# Substitutions in a minibinder against a Chryseobacterium RepL domain-containing protein

Target sequence: MENKKIYQTETKTIIDHQTGEIIQTEHNQKGFVEKEPDYVKLYLQDIARLNNLPPSASSLMTLIIRSMGYNNLFFAFKPLKEMFCEELKMPMNTLNKQIDNLRKANILLPIPNKRGCYLVDPNLFARGSWNDIKQLRLIIDYNIDGSRNLSSNAPQQLKQLSFGF

Starting binder sequence: ESILKDQFYTGKELKKLFKILGLDMDEASSVAFRRNEETNTIDVVVFMKNGEYLPYELTEVDGELVATPLEEPDKSFREYAYEDDQ

This is the structural model for those sequences.
Amino acid sequence: MENKKIYQTETKTIIDHQTGEIIQTEHNQKGFVEKEPDYVKLYLQDIARLNNLPPSASSLMTLIIRSMGYNNLFFAFKPLKEMFCEELKMPMNTLNKQIDNLRKANILLPIPNKRGCYLVDPNLFARGSWNDIKQLRLIIDYNIDGSRNLSSNAPQQLKQLSFGF
Amino acid sequence: ESILKDQFYTGKELKKLFKILGLDMDEASSVAFRRNEETNTIDVVVFMKNGEYLPYELTEVDGELVATPLEEPDKSFREYAYEDDQ
Repeated sequence: MENKKIYQTETKTIIDHQTGEIIQTEHNQKGFVEKEPDYVKLYLQDIARLNNLPPSASSLMTLIIRSMGYNNLFFAFKPLKEMFCEELKMPMNTLNKQIDNLRKANILLPIPNKRGCYLVDPNLFARGSWNDIKQLRLIIDYNIDGSRNLSSNAPQQLKQLSFGF
Repeated sequence: ESILKDQFYTGKELKKLFKILGLDMDEASSVAFRRNEETNTIDVVVFMKNGEYLPYELTEVDGELVATPLEEPDKSFREYAYEDDQ
């Protein structure tokens, strides 16, 4: 039976230094990446971080995880937030407060210099291949006080990993 | 409203799920969820800390959540859900 997976061909970009043209001379195939599929994986080691969320933040978290892109990327842009407000029956200022509560709880990690762009903590939830999730975990700064953040290098690191930045 | 409306469970509902499964959540390392649109059910695999995995199908019967153990999860779900529990 043929596998329903969609193989992603990663193209490594080589730039001609004399002309500045992008030359795509290498292709890498991933066996699993683009056939994703509606799975969500929850890692239970850190689950206690979810226990202190207020109910409205928990409902919002569920919508965010259902809506996030492949590789745990969540873009909190106005049209999507307006849809969340309607579904949760909540005003926009309350929604923004709950997004901030999720940020303070280290569930949403803001991407530096990218307003409204977040990484959903891949140590807690996963939508993506293991290789991609493992790489996302490696770019997170894990602080002694238990907080987590992305450094100012994160946009470049995400771009180098071809995560659509 | 259906109790299967969401693809996955967290918080209080996750604890309730583990009670229905008869599993100790402290002995599990992760759980994977996928909606099966053909059957309108949720496929679940619980990954135990000892390396075992326990697949289930979640259904709604008379407004109640029912978990049915499976011998194996769906092949496509298994291929994606198992890769990171090495």

The target was a plasmid replication protein RepL domain-containing protein from an unclassified Chryseobacterium, possibly represented by a single domain. None of the binders was made or assayed, and all structures and outcomes are computational predictions.

The site combined an exposed strand with a helical surface. Residues 29–33 of the 86-residue binder paired with target Val40–Leu44 through backbone hydrogen bonds, with neighboring side chains resting on target Tyr39, Lys41 and Tyr43. The binder's N-terminal loop and first helix covered a largely nonpolar patch that included target Ile47, Leu50, Met61, Thr62, Ile65 and Phe125.

Each variant was built from and compared with the reference, meaning the best design up to that point. All substitutions were in the binder.

## 1. Positions 14 and 30

This variant carried lysine in place of Leu14, which lay against target Ile47, and arginine in place of Ser30, which contacted target Lys41 and Tyr43. Predicted affinity fell sharply, and the starting design remained the reference.

No reliable binding pose emerged. Lys14 would bring a charge to a nonpolar surface, and Arg30 could be repelled by target Lys41; either might explain the loss.

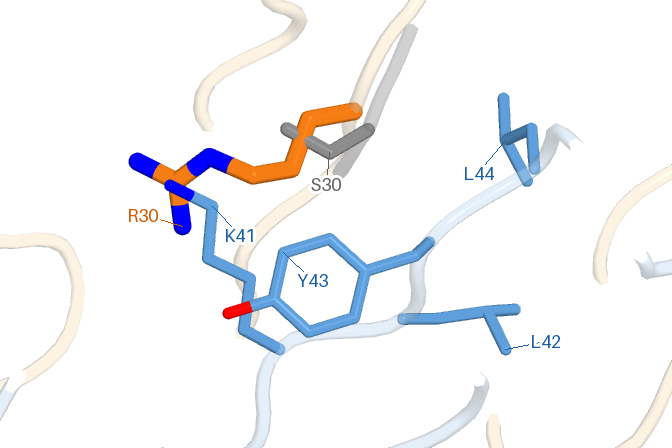
Arginine in place of Ser30, overlaid on the reference pose beside target Lys41–Leu44, with the old side chain gray, the new one orange and target residues blue. Dashes in these pictures mark polar contacts in a single prediction; some don't hold up in repeat predictions, and the text doesn't count them.

## 2. Positions 9 and 33

Phenylalanine was introduced in place of Tyr9, which grazed target Leu42, and lysine in place of Phe33, whose backbone paired with target Val40. The pair was predicted to be strongly deleterious and was discarded.

The binder could no longer be placed with confidence. Lys33 was the more drastic change and may have unsettled the pairing strand, although its effect was not isolated.

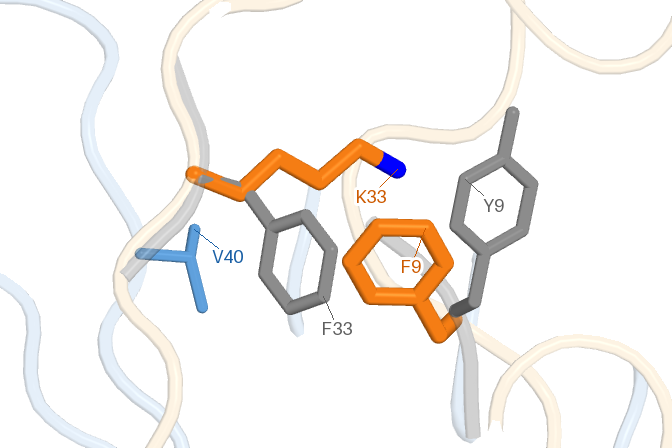
Lysine in place of Phe33 and phenylalanine in place of Tyr9, overlaid on the reference pose with target Val40.

## 3. Positions 7 and 84

Arginine stood in place of Gln7, which hydrogen-bonded to the backbone of target Asp38, and isoleucine in place of Asp84, which had no persistent contact. The variant underperformed in silico and was not kept.

Neither new residue engaged the target steadily, and the pose shifted. Binder Tyr9 took over target Thr62 and Ile65 from Phe8, binder Thr10 left target Leu50, and binder Lys5 formed a salt bridge with target Glu87. This mixture of gains and losses gave no clear explanation.

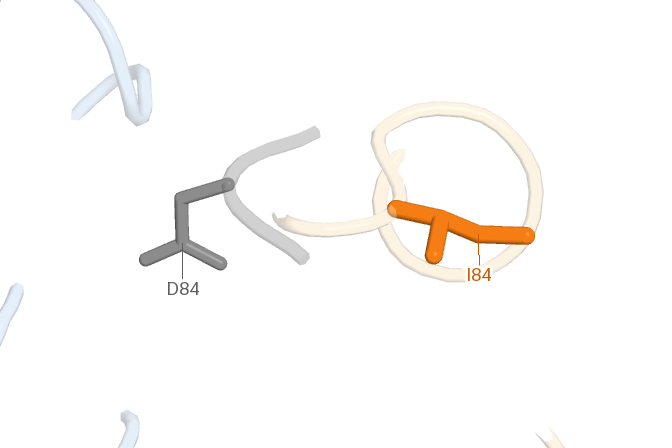
Isoleucine in place of Asp84, with the reference binder overlaid on the variant's pose.

## 4. Positions 7 and 15

The substitutions were isoleucine in place of Gln7, the hydrogen-bond partner of target Asp38, and glutamate in place of Lys15, which brushed target Asn51. Together they were predicted to be neutral, and the reference stood.

Ile7 settled against target Val40 and Ile65, while Glu15 made no lasting contact. In the shifted pose, binder Phe8 left target Thr62 and Ile65, and binder Thr10 left target Met61. The new nonpolar packing may have roughly balanced these losses.

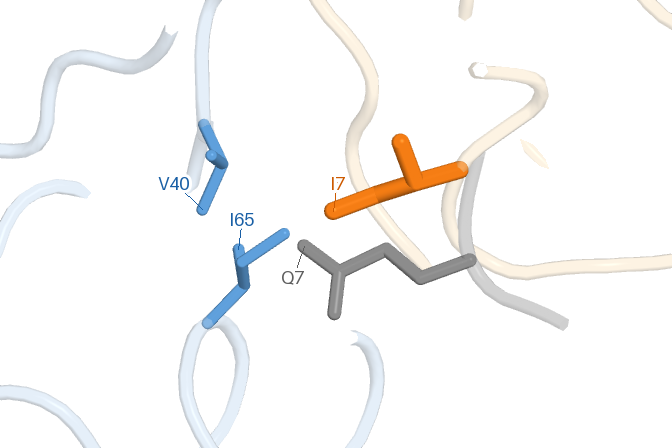
Isoleucine in place of Gln7 near target Val40 and Ile65, with the reference binder overlaid on the variant's pose.

## 5. Positions 32 and 84

This variant had aspartate in place of Ala32, which rested on target Lys41, and glutamine in place of the noncontacting Asp84. It was predicted to weaken binding greatly and was dropped.

No dependable complex was obtained. Although aspartate can pair with lysine, it is a poor strand former and costly to bury, which made Asp32 the likelier cause.

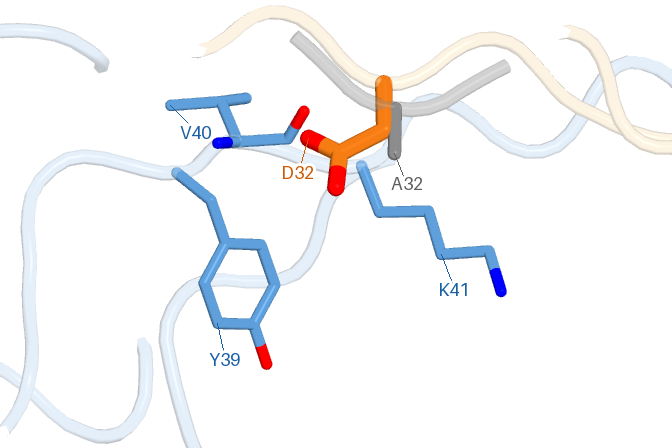
Aspartate in place of Ala32, overlaid on the reference pose beside target Tyr39, Val40 and Lys41.

## 6. Positions 34 and 76

Lysine was put in place of Arg34, which lay along target Asp38 and Tyr39, and alanine in place of Ser76, which had no steady target partner. Predicted affinity fell, so neither was retained.

Lys34 touched the same target residues, and Ala76 remained unengaged. The contacts did not explain the decline.

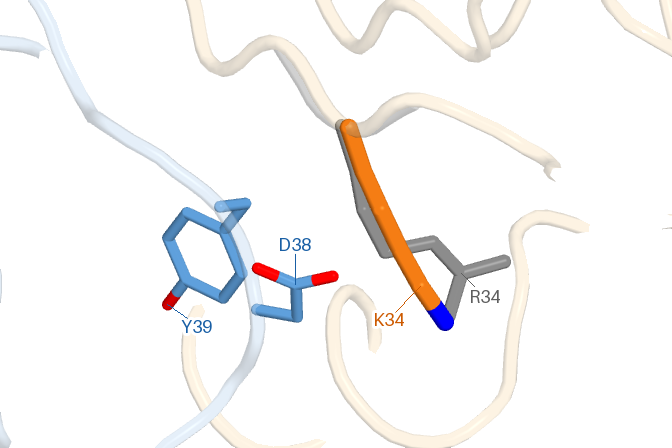
Lysine in place of Arg34 beside target Asp38 and Tyr39.

## 7. Positions 8 and 80

The variant combined proline in place of Phe8, which contacted target Val40, Thr62 and Ile65, with glycine in place of Tyr80, which leaned on target Tyr39. The combination was predicted to be harmful and was set aside.

The pose moved, Pro8 made no steady contact, and Gly80 offered only a backbone hydrogen bond to target Tyr39. Removing both rings probably reduced packing, and glycine may also have loosened the binder's second helix.

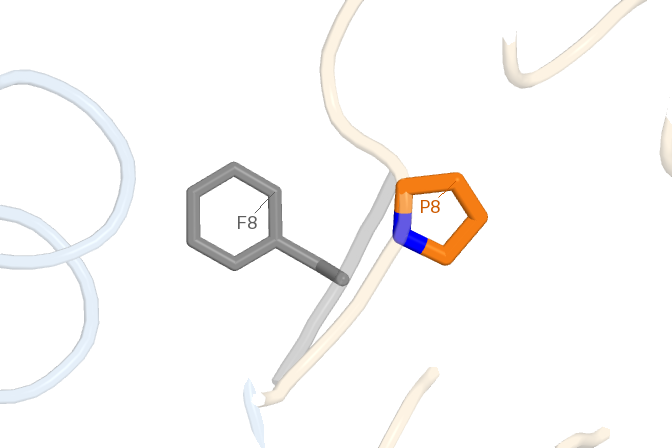
Proline in place of Phe8, with the reference binder overlaid on the variant's pose.

## 8. Positions 47 and 84

Leucine appeared in place of Phe47, which reached target Lys41 from the second strand, and glycine in place of the noncontacting Asp84. This variant underperformed in silico, leaving the reference unchanged.

Leu47 lost the lysine contact and the binder shifted: its Tyr9 replaced Phe8 on target Thr62 and Ile65 and also reached target Met61, while its Thr10 left target Leu50. Leucine may have covered the lysine's aliphatic stem less well than a ring, though Gly84 could have contributed.

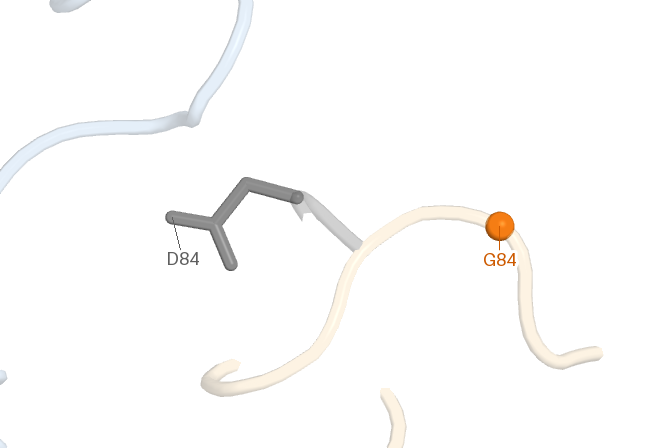
Glycine in place of Asp84, with the reference binder overlaid on the variant's pose.

## 9. Positions 11 and 14

The first helix received leucine in place of Gly11, which had no stable contact, and isoleucine in place of Leu14, which touched target Ile47. Predicted affinity rose, and both substitutions were carried into the new reference.

Leu11 met target Ile47 and Asn51, and Ile14 spanned target Leu42 and Ile47. As the pose adjusted, binder Tyr9 gained target Thr62, Ile65 and Phe125, while Phe8 and Thr10 gave up some packing. Similar loop rearrangements accompanied losses in variants 3 and 8, so fuller nonpolar coverage by the helix was the more plausible source of the gain.

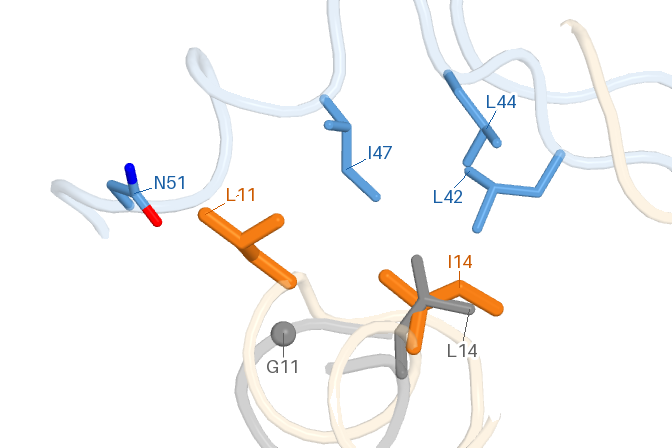
Isoleucine in place of Leu14 and leucine in place of Gly11 beside target Leu42, Leu44, Ile47 and Asn51.

## 10. Positions 81 and 82

This variant had leucine in place of Ala81 and phenylalanine in place of the noncontacting Tyr82. Ala81 had touched target Tyr39 and hydrogen-bonded through its backbone to target Lys41. The pair was predicted to be highly deleterious and was not adopted.

Leu81 stayed on target Tyr39 but lost the hydrogen bond, and Phe82 added no contact. That uncompensated loss may have contributed, but hardly explained so large a decline.

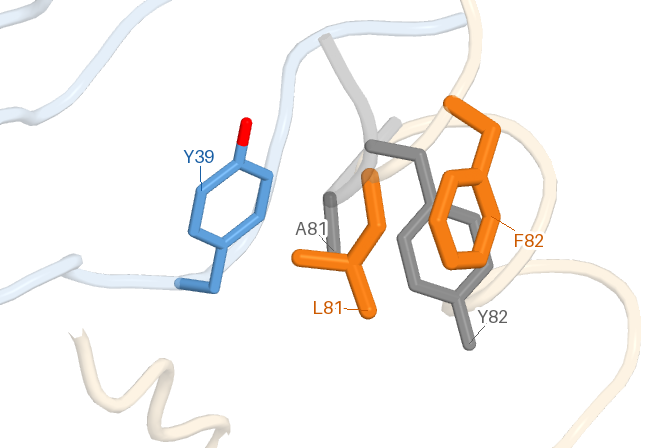
Leucine in place of Ala81 and phenylalanine in place of Tyr82, with target Tyr39.

## 11. Positions 11 and 80

Alanine was introduced in place of Leu11, which contacted target Ile47 and Asn51, and phenylalanine in place of Tyr80, which lay on target Pro37 and Tyr39. The changes were predicted to be harmless but brought no clear gain, so the reference was kept.

Ala11 still touched target Ile47, and Phe80 preserved the ring's contacts. The reach to target Asn51 and the Tyr80 hydroxyl therefore seemed dispensable in this background.

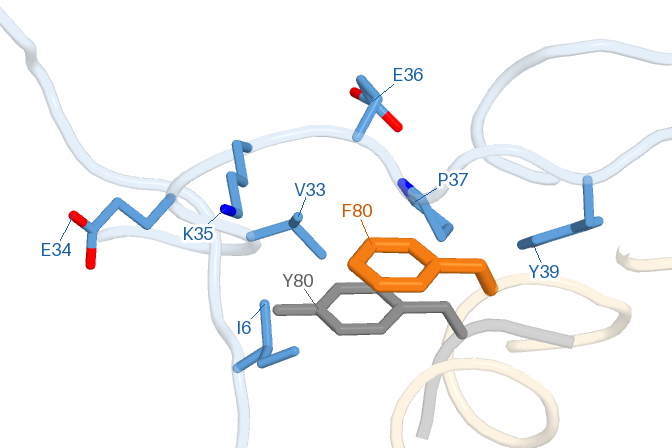
Phenylalanine in place of Tyr80, with target residues including Pro37 and Tyr39.

## 12. Positions 33 and 81

The substitutions were tryptophan in place of Phe33, the backbone partner of target Val40, and isoleucine in place of Ala81, which engaged target Tyr39 and Lys41. Predicted affinity fell steeply, and both were rejected.

Trp33 kept the pairing and added packing against target Val40 and Leu42, and binder Tyr80 reached target Ser129. However, Ile81 disengaged, and binder Ile14 and Met25 lost target Ile47 and Leu44, respectively. The larger ring may have displaced its neighbors, or β-branched isoleucine may have suited the second helix poorly.

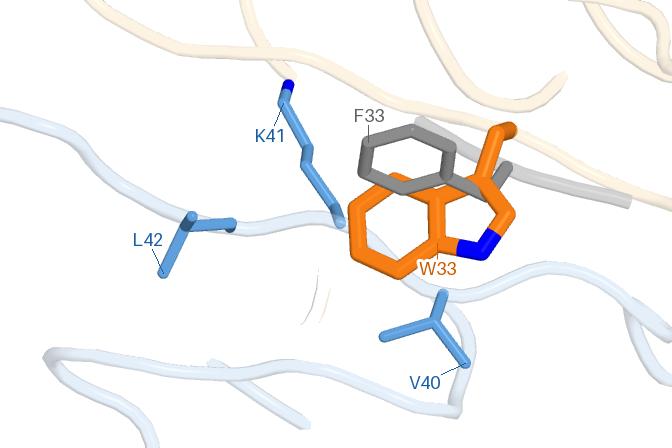
Tryptophan in place of Phe33 beside target Val40, Lys41 and Leu42.

## 13. Positions 31 and 32

The pairing strand received phenylalanine in place of Val31, whose backbone bonded to target Leu42, and aspartate in place of Ala32, which sat against target Lys41. The variant underperformed in silico by a wide margin and was discarded.

As in variant 5, no credible pose was found. The shared Asp32 was thus a likely cause, although it was never examined alone and Phe31 could have added crowding.

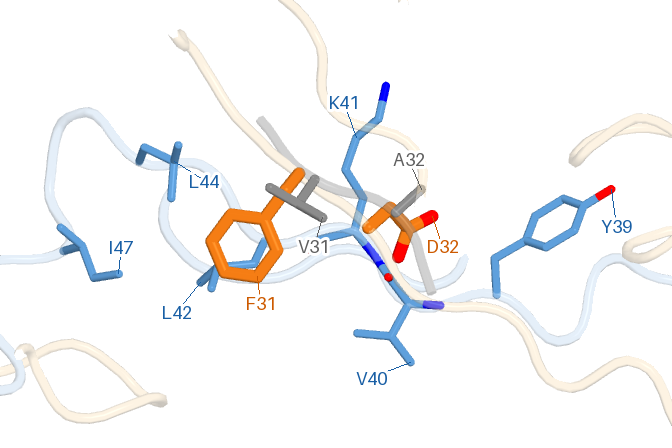
Aspartate in place of Ala32 and phenylalanine in place of Val31, overlaid on the reference pose with target Tyr39–Leu42, Leu44 and Ile47.

## 14. Positions 35 and 81

Glutamate stood in place of Arg35, which skimmed target Asp38, and methionine in place of Ala81, the partner of target Tyr39 and Lys41. The pair was predicted to strengthen binding, and this variant became the reference.

Glu35 formed a salt bridge with target Arg66, while binder Gln7 gained packing against target Pro55 and Ser58 and a hydrogen bond to target Ser59. Met81 had no steady contact, so the charge pair and the better-seated loop probably outweighed the loss of the alanine's interactions.

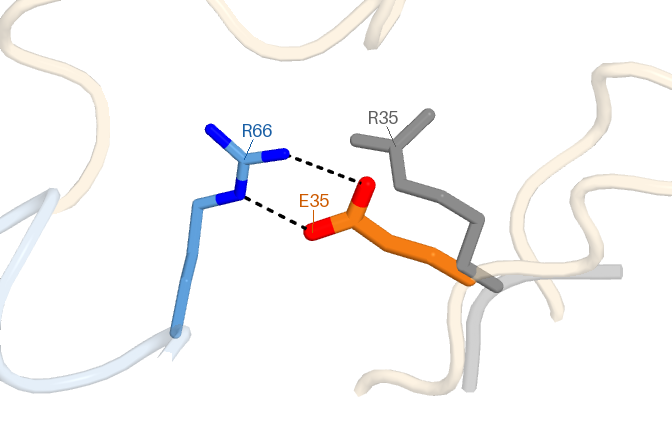
Glutamate in place of Arg35 beside target Arg66.

## 15. Positions 9 and 50

This variant carried glycine in place of Tyr9 and serine in place of the noncontacting Asn50. Tyr9 had nestled among target Thr62, Ile65 and Phe125, with a backbone hydrogen bond to the threonine. The substitutions were predicted to be very harmful and were not kept.

Gly9 only grazed target Leu50, Ser58, Met61 and Thr62. Binder Asp6 also lost its backbone hydrogen bond to target Thr62, and binder Gln7 left target Pro55 and Ser58, suggesting that the ring had anchored the surrounding loop.

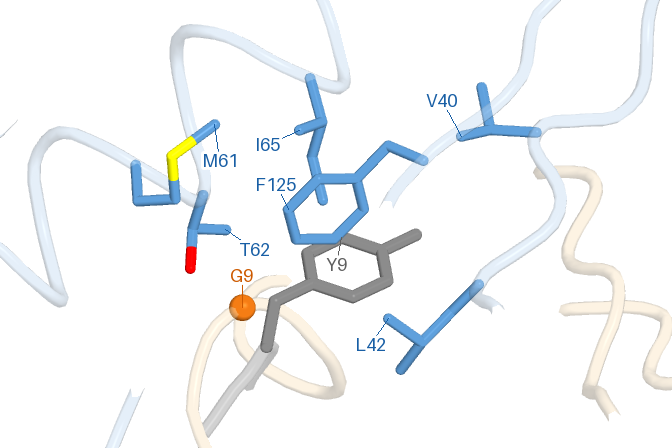
Glycine in place of Tyr9, with target residues including Met61, Thr62, Ile65 and Phe125.

## Final design and preferences of the target

The best design was variant 14: ESILKDQFYTLKEIKKLFKILGLDMDEASSVAFRENEETNTIDVVVFMKNGEYLPYELTEVDGELVATPLEEPDKSFREYMYEDDQ

It differed from the start by Leu11, Ile14, Glu35 and Met81, far outperformed it in silico, and had a confidently predicted interface.

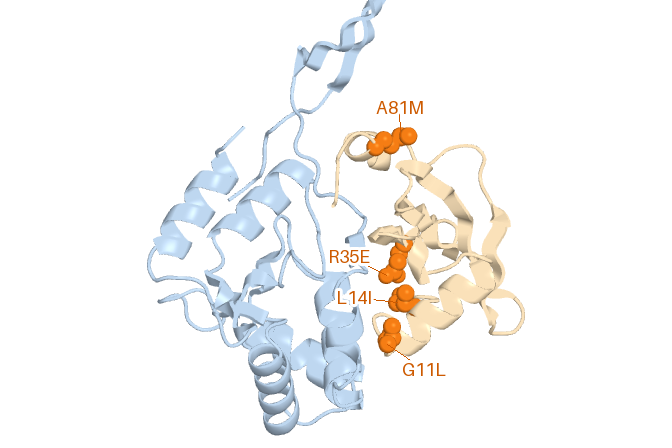
The whole final complex, with the target pale blue, the binder pale orange and side chains that differ from the start as orange spheres.

The predictions favored a binder strand paired with target Val40–Leu44, with compact residues at positions 30–32, phenylalanine at 33, arginine at 34 and an acidic residue at 35 facing target Arg66. On the helical surface, they favored an aromatic anchor at position 9 against target Thr62, Ile65 and Phe125, and aliphatic residues at 11 and 14 over target Ile47. Rings at binder positions 47 and 80 appeared to suit target Lys41 and Tyr39, respectively.

The predictions disfavored variants with charge at positions 14, 30, 32 or 33, added bulk at 31 or 33, or glycine at 9 or 80. Leucine and isoleucine at 81 also accompanied large losses, whereas methionine was tolerated alongside Glu35. Because every variant carried two substitutions, these single-position preferences remained inferences.